# Editing a nanobody against a Timema galactose-binding domain

The binder covers a surface formed by strands near both ends of the target chain and the loops beside them, where exposed backbone runs alongside hydrophobic side chains. The target is a beta-galactosidase galactose-binding domain-containing protein from Timema, possibly one domain of it, and the binder is a 126-residue nanobody. All structures and binding effects here are computed, not measured.

Target: MYRVTVDVSSPHDTFLDMSSWGKGNVFVNGFNVGRYFPAAGPAKTLYIPAPLLNAGTNEILVFELFTPASQLVFRETPILG

Starting nanobody: QVQLVESGGGLVQAGGSLRLSCAVSGRTFSNYGMGWFRQAPGKEREFVAGISSNGRMTYVADSAKGRFTISRDNAKNSVYLQMDSLKPEDTALYYCAAVESGEYTLNFREGSYSYWGQGTQVTVSS

A model of the two together, with the target as the first chain:
């Protein structure tokens, strides 16, 4: 389990790059934003709508079931396979 | 090249506090994600805390959560580890490490880091 703190000045829609992650779920400020399984589908990113983010401090919780990636990366656009 | 120099280690009693500093020279500091690692005698080096190059993403290992805070000051080319409520189990050689990375990237693994300091000793007595 990875608990990451992110400071956001102005919330906008964003994406987590899950392409190097195995399989699991992501929570943003306690809200389950979805399951990731990049090996099974074309979508490699997980969408985070702006309303789920606070101006200021946010908590991202990654529950990985298989093999965690070496890094966590936010992107402004989705990565599709 | 990039050089890293840790400071602020020492001997402290349990429950006390220390602030570690890491001065970074060479290339542009703002391009680097930073991490703190520690190694106790006879143990593998472990990740303690990380901070993205823009300072907006941070992580602290579960063993230090709520007690340690990582921060950076890009104007001073420095990264800090504030260590509060210290325990004897925190006794270790603490290393600062750097990796060139994107602004919204947080690196978790030792193998991702390209540059390392020599370490500063922290000793917590009971």
């Amino acid at each position: 389990m990875y608990r990451v703190t992110v400071d956001v000045s102005s919330p906008h829609d964003t994406f987590l790059d899950m392409s190097s992650w195995g399989k699991g779920n992501v929570f943003v400020n306690g809200f389950n934003v979805g399951r990731y399984f990049p090996a099974a589908g074309p979508a490699k990113t997980l969408y985070i709508p702006a309303p789920l983010l606070n101006a200021g401090t946010n908590e991202i919780l990654v529950f990985e079931l298989f093999t965690p990636a070496s890094q966590l990366v936010f992107r402004e656009t989705p990565i599709l396979g | 090249q990039v050089q890293l120099v840790e400071s602020g280690g020492g001997l402290v009693q349990a429950g006390g506090s220390l602030r570690l500093s890491c001065a970074v020279s060479g290339r542009t500091f703002s391009n680097y994600g930073m991490g703190w690692f520690r190694q106790a005698p006879g143990k593998e080096r472990e990740f303690v805390a990380g901070i993205s190059s823009n300072g907006r993403m941070t992580y602290v290992a579960d063993s230090a959560k709520g007690r340690f805070t990582i921060s950076r000051d890009n104007a001073k080319n420095s990264v800090y580890l504030q260590m509060d409520s210290l325990k004897p189990e925190d006794t270790a050689l603490y290393y600062c490490a750097a990796v060139e990375s994107g602004e919204y990237t947080l690196n978790f693994r030792e193998g991702s880091y390209s540059y390392w300091g020599q370490g500063t000793q922290v000793t917590v007595s009971s």

Numbering is sequential along each chain, with no antibody scheme applied. At the outset, the binder's CDR2 lies along target residues Y2 to D7, while its CDR3 follows target residues P68 to E76. Every step edits the binder and is compared with the template, the best design so far.

## Step 1: R56W + Y104M + L106I

With R56W + Y104M + L106I in place, predicted binding is stronger than for the starting design. In CDR2, R56 forms a salt bridge with the target's D7. W56 instead packs against target V8, H12, T14 and L53, with hydrogen bonds to H12 and the S9 backbone. In CDR3, M104 and I106 keep their predecessors' contacts with target F74, V4 and L72.

The pose shifts, and the binder's T58 moves its backbone pairing from target T5 to D7. The broad tryptophan contact is a plausible source of the gain, but no edit is isolated. All three enter the template.

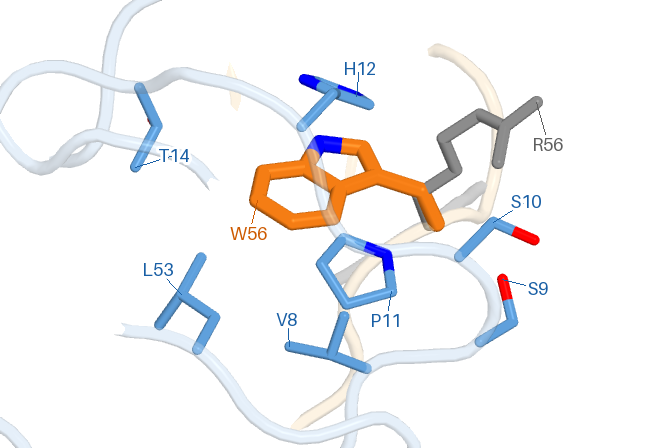
R56W near target V8, H12, T14 and L53, with the old binder laid onto the new pose, the old side chain gray, the new one orange and target residues blue. Here and below, any dashes link polar atoms that lie close in one sampled model; the text counts only contacts that most of the models share.

## Step 2: M57Y + S101K + E103Q

This combination is predicted to bind far more loosely. In the template, M57 of CDR2 rests on target V6, V8 and F74, while S101 and E103 of CDR3 meet the target's F74 to E76 stretch. The variant has no reliable placement, so its contacts cannot show which edit is responsible. The template stays.

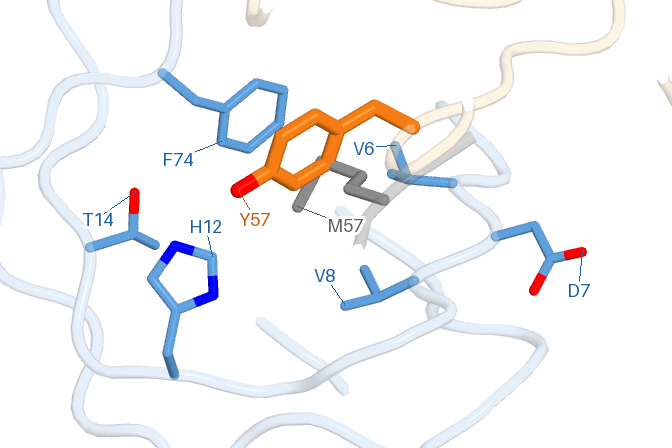
M57Y with target V6, V8 and F74.

## Step 3: S53R

Introducing S53R is expected to raise binding. The short CDR2 serine only grazes the target's E76, whereas arginine reaches it and forms a salt bridge. That charge pairing appears to outweigh the loss of hydrogen bonds from binder W56 to target H12 and from binder S101 to target R75. R53 is carried forward.

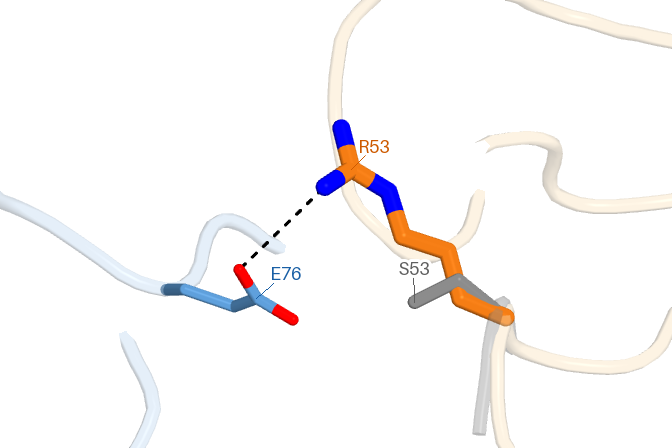
S53R with target E76.

## Step 4: S101G

With S101G in place, computed binding is about the same. S101 hardly meets the target's R75, and glycine makes a backbone hydrogen bond to it, while binder Y59 loses contact with target V6. The serine side chain seems to contribute little. The template keeps S101.

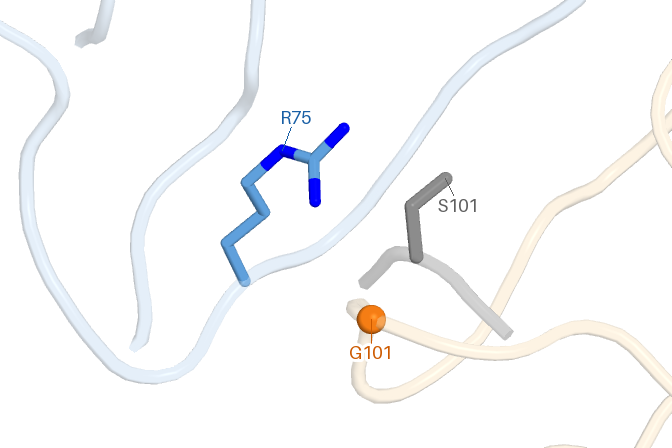
S101G with target R75.

## Step 5: I106V + F108S + R109E

These CDR3 edits together are predicted to loosen binding. V106 keeps the backbone bond to target L72 and packs on V4 and F74. F108 fills a hydrophobic site involving target Y2, V4, W21 and L72, but S108 merely brushes Q71. E109 hydrogen-bonds to target S70 without arginine's bonds to the A69 and S70 backbone. Emptying the hydrophobic site may matter, though the effects cannot be separated. None is kept.

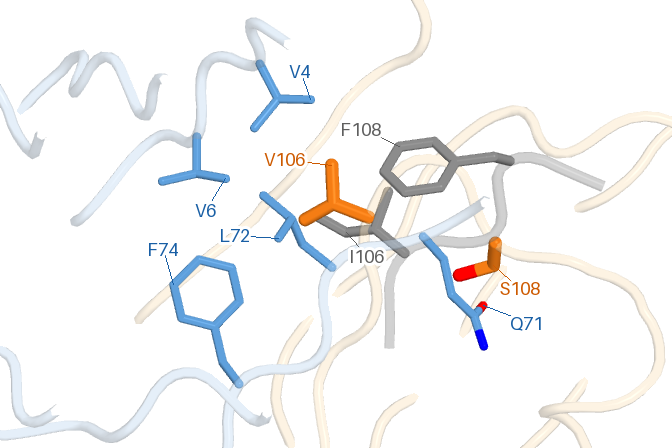
F108S and I106V with target V4, Q71, L72 and F74, the old binder laid onto the new pose.

## Step 6: Y59N

Introducing Y59N lowers predicted binding. The CDR2 tyrosine lies on target V4 and V6, and asparagine trades that packing for a hydrogen bond to the T5 backbone. A small polar group seems a poor substitute for a ring over these valines. Y59 remains.

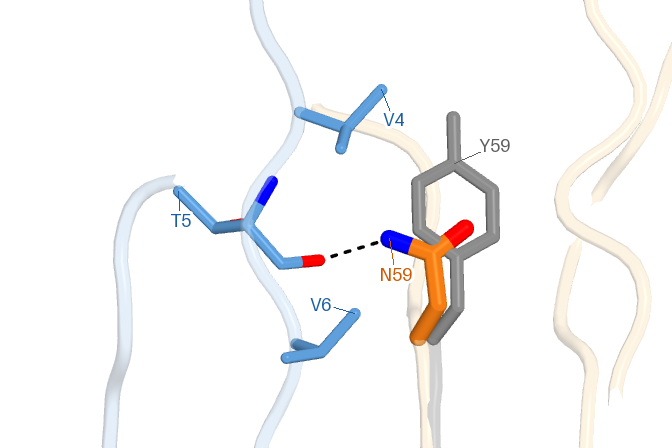
Y59N with target V4, T5 and V6.

## Step 7: I106S

With I106S in place, modelled binding is much weaker. I106 pairs backbone to backbone with target L72. Serine still hydrogen-bonds to that backbone and touches V4, so local contacts explain little. Elsewhere, binder E103 and R109 lose their bonds to target F74 and A69, suggesting that a hydrophobic side chain here helps seat CDR3. The template is unchanged.

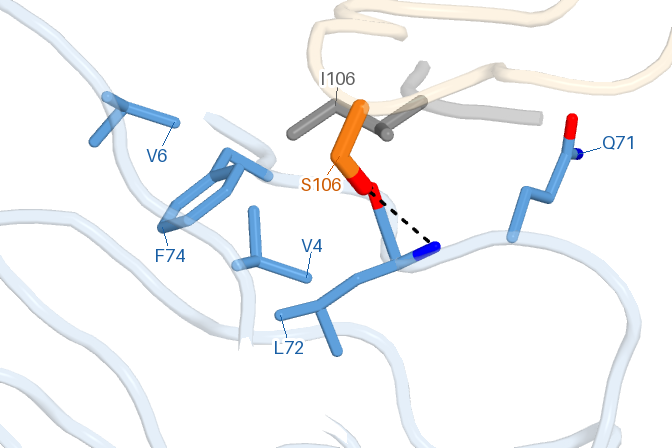
I106S with target V4, L72 and F74.

## Step 8: F108L

F108L is predicted to bind the target more tightly. Leucine keeps the packing on target Y2, W21 and L72 and the backbone bond to S70, while giving up the ring's other contacts. Binder I106 now packs on target V4, and N107 hydrogen-bonds to Q71, although R109 and S112 lose bonds to target A69 and Q71. A smaller hydrophobic group may let the loop settle better. L108 joins the template.

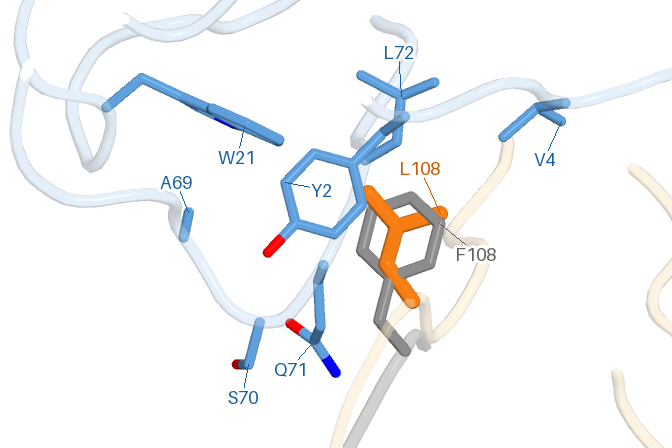
F108L with target Y2, V4, W21 and L72.

## Step 9: M104Q

Introducing M104Q sharply lowers predicted binding. M104 packs on the target's F74 and pairs with its backbone, while the glutamine variant finds no dependable pose. The side chains are similar in length, so a polar amide may simply be ill suited to lying against that ring. M104 stays.

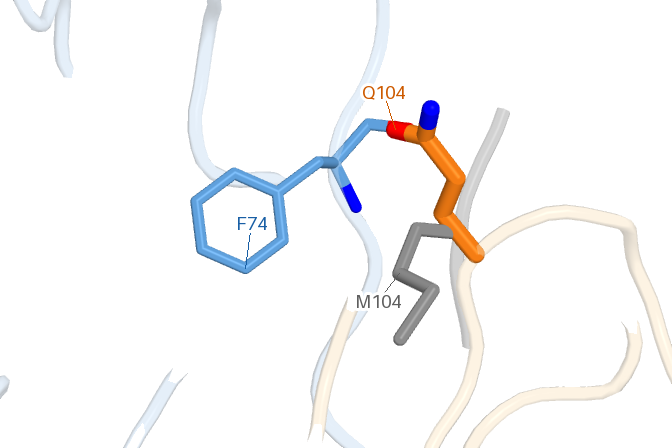
M104Q with target F74.

## Step 10: R109N

With R109N in place, predicted binding is far weaker. In this template R109 packs on target Y2 and S70, pairs with the S70 backbone and hydrogen-bonds to the P68 backbone. Asparagine is probably too short to span these sites, though the variant's pose is too uncertain to confirm this. The edit is dropped.

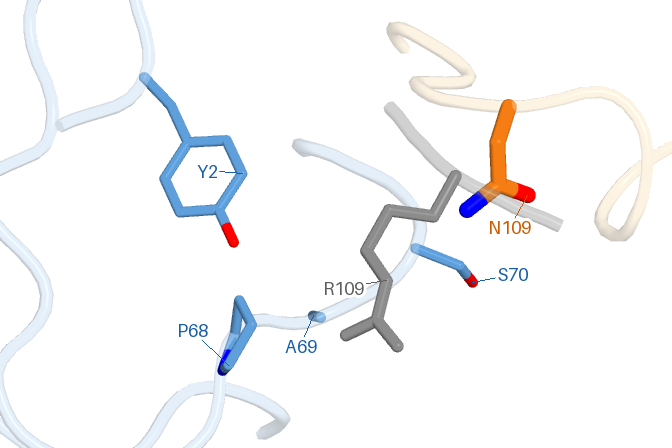
R109N with target Y2, P68 and S70.

## Step 11: R109E

R109E alone is computed to bind much more loosely. Of arginine's contacts, glutamate retains only packing on target S70, and binder E110 also loses its bond to S70. A carboxylate cannot donate a hydrogen bond to a backbone carbonyl, which may explain part of the loss. The drop is larger than in step 5, where the template and accompanying edits differ. R109 stays.

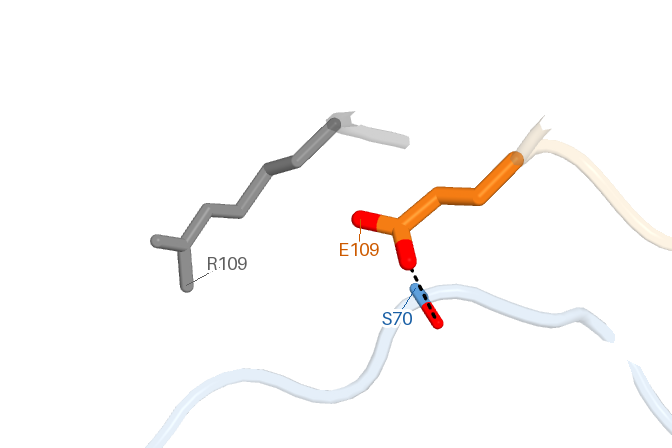
R109E with target S70, the old binder laid onto the new pose.

## Step 12: T105V

Introducing T105V should leave predicted binding intact. The CDR3 threonine rests on target Q71. Valine, similar in shape, touches both Q71 and V73, and binder S101 gains a hydrogen bond to target R75. The hydroxyl appears dispensable, but the added contacts bring no clear benefit. The template keeps T105.

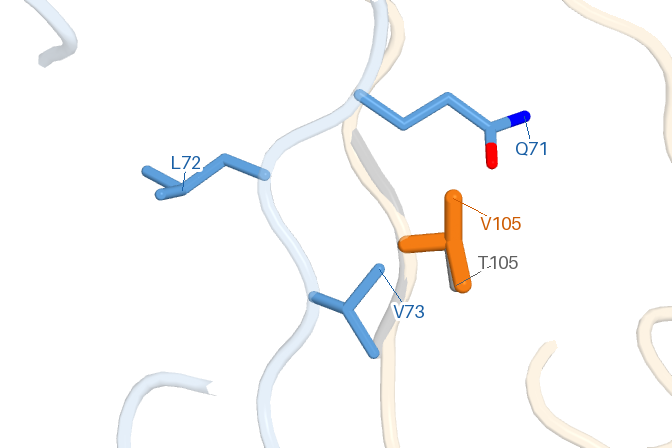
T105V with target Q71, L72 and V73.

## Step 13: M104Y

With M104Y in place, expected binding is much weaker. Methionine's packing and backbone pairing with target F74 give way to a complex with no trustworthy pose. Yet tyrosine makes those same contacts in the starting design, so it is not inherently excluded. The shifted pose and intervening edits may leave less room for a rigid ring. M104 is retained.

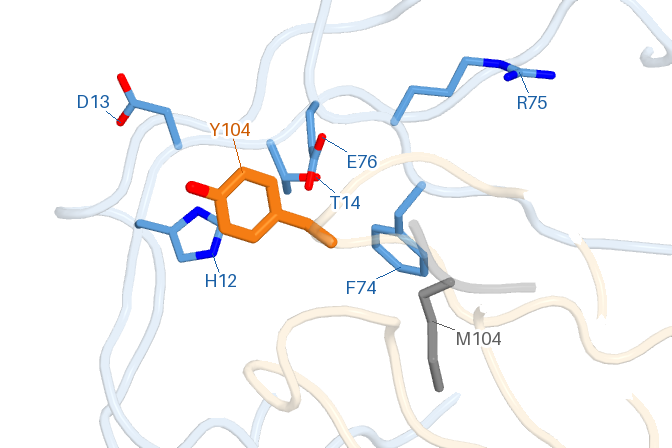
M104Y near target H12, T14 and F74, the variant laid onto the earlier design's pose.

## Step 14: L108S

L108S is predicted to bind more loosely. Serine hydrogen-bonds to target Q71 but abandons leucine's packing on Y2, W21 and L72 and its backbone bond to S70. Binder N107 and R109 also lose bonds to target Q71 and S70. In line with step 5, this site seems to need hydrophobic bulk. L108 remains.

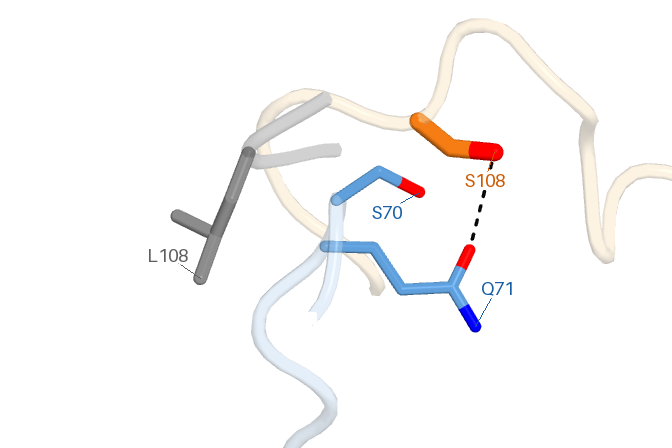
L108S with target S70 and Q71, the old binder laid onto the new pose.

## Step 15: M57L + I106Y + N107T

Introducing M57L + I106Y + N107T greatly lowers computed binding. L57 keeps target V6 and F74 but misses V8. Y106 extends its packing from target V4 to V6 and L72, and T107 loses the hydrogen bond to Q71. The salt bridge from binder R53 to target E76 also disappears, as does Y59's packing on target V4. The larger ring may displace its neighbors, but no single edit can be blamed. The template stands.

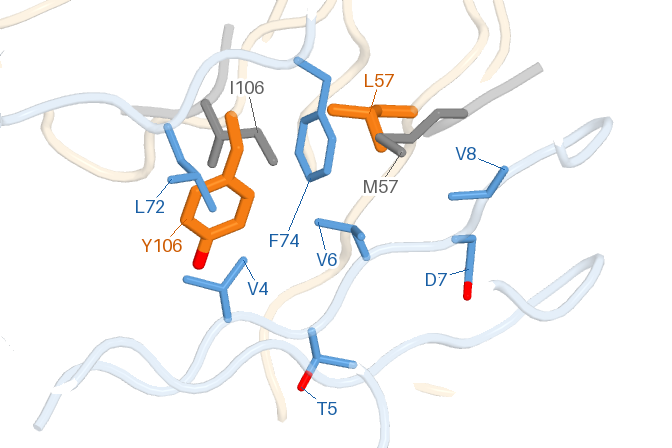
I106Y and M57L with target V4, V6, V8, L72 and F74.

## Step 16: N107A

With N107A in place, predicted binding is essentially unchanged. Alanine gives up the hydrogen bond to target Q71, and binder L108 trades contact with target L72 for S70 and Q71. That bond therefore seems optional, and its loss alone is unlikely to explain step 15. The template keeps N107.

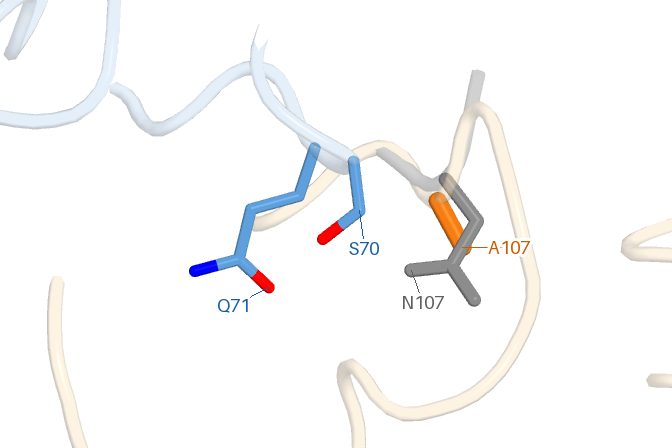
N107A with target S70 and Q71.

## Step 17: E103D

E103D is modelled to bind much like the template. The shorter aspartate loses the hydrogen bond to target T14 and the packing on F74 and R75. It keeps the F74 backbone pairing and still sits against the like-charged E76. The backbone seems to matter more here than side-chain reach. E103 stays.

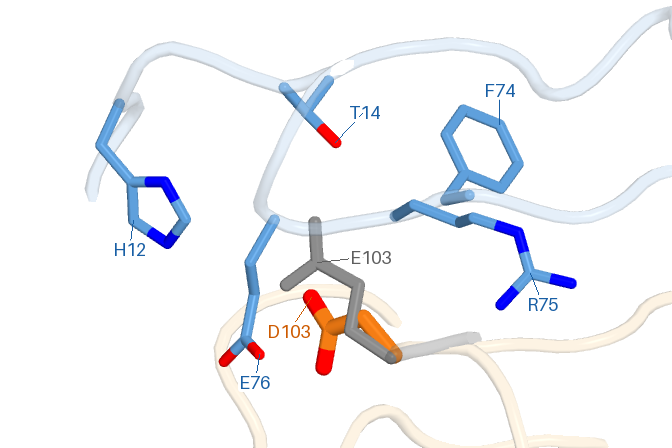
E103D with target T14, F74, R75 and E76.

## Step 18: R109Y

Introducing R109Y lowers predicted binding steeply. Tyrosine preserves the packing on target Y2 and S70 and the S70 backbone pairing, but lacks the bond to P68. Binder E103 also loses its T14 bond and F74 packing on the target. All three replacements at 109 suggest that arginine's long, positively charged hydrogen-bond donor matters beyond mere bulk. R109 is kept.

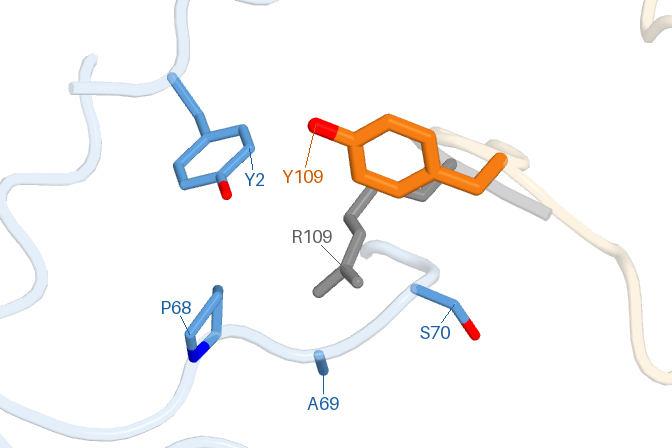
R109Y with target Y2, P68 and S70.

## Step 19: Y59T

With Y59T in place, predicted binding is far weaker. Threonine gives up tyrosine's packing on target V4, touching V6 and hydrogen-bonding to the T5 backbone instead. Binder M57 and L108 lose contact with target V8 and L72, and framework K65 comes close to the target's like-charged R3. As with asparagine, a bond to T5 apparently cannot make up for the ring. Y59 stays.

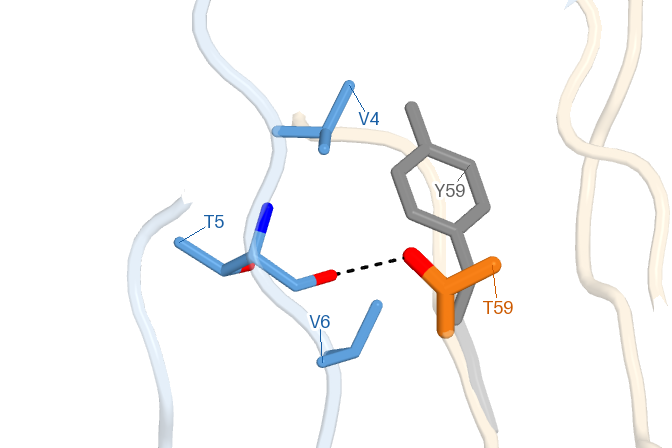
Y59T with target V4, T5 and V6.

## The resulting design

The best design is the template from step 8, carrying S53R + R56W + Y104M + L106I + F108L. It is predicted to bind far better than the starting nanobody, with a confidently modelled interface.

Final nanobody: QVQLVESGGGLVQAGGSLRLSCAVSGRTFSNYGMGWFRQAPGKEREFVAGISRNGWMTYVADSAKGRFTISRDNAKNSVYLQMDSLKPEDTALYYCAAVESGEMTINLREGSYSYWGQGTQVTVSS

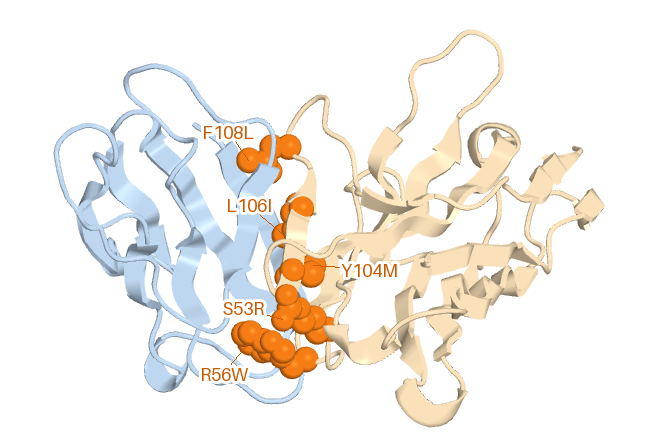
The whole final complex, with the target pale blue, the binder pale orange and side chains that differ from the start as orange spheres.

## What this target wants

The predictions favor backbone pairing along the target's D7 to S9 and S70 to F74 stretches, supported by well-fitted hydrophobic side chains. In CDR3, that means methionine at 104 against target F74, isoleucine at 106 by V4, and leucine, ahead of phenylalanine, at 108 against Y2, W21 and L72. In CDR2, tyrosine at 59 covers target V4. The binder's W56 and M57 cover the area around target V8, although neither is tested alone.

Arginine is favored at binder position 53, opposite target E76, and at 109, reaching the target's P68 backbone. Positions 101, 103, 105 and 107 tolerate the modest single edits tried.

The predictions argue against small or polar replacements at 59, 104, 106 and 108, against replacing R109, and against restoring tyrosine at 104 in this design. A new hydrogen bond or extra packing is no reliable gain when it costs an existing hydrophobic anchor.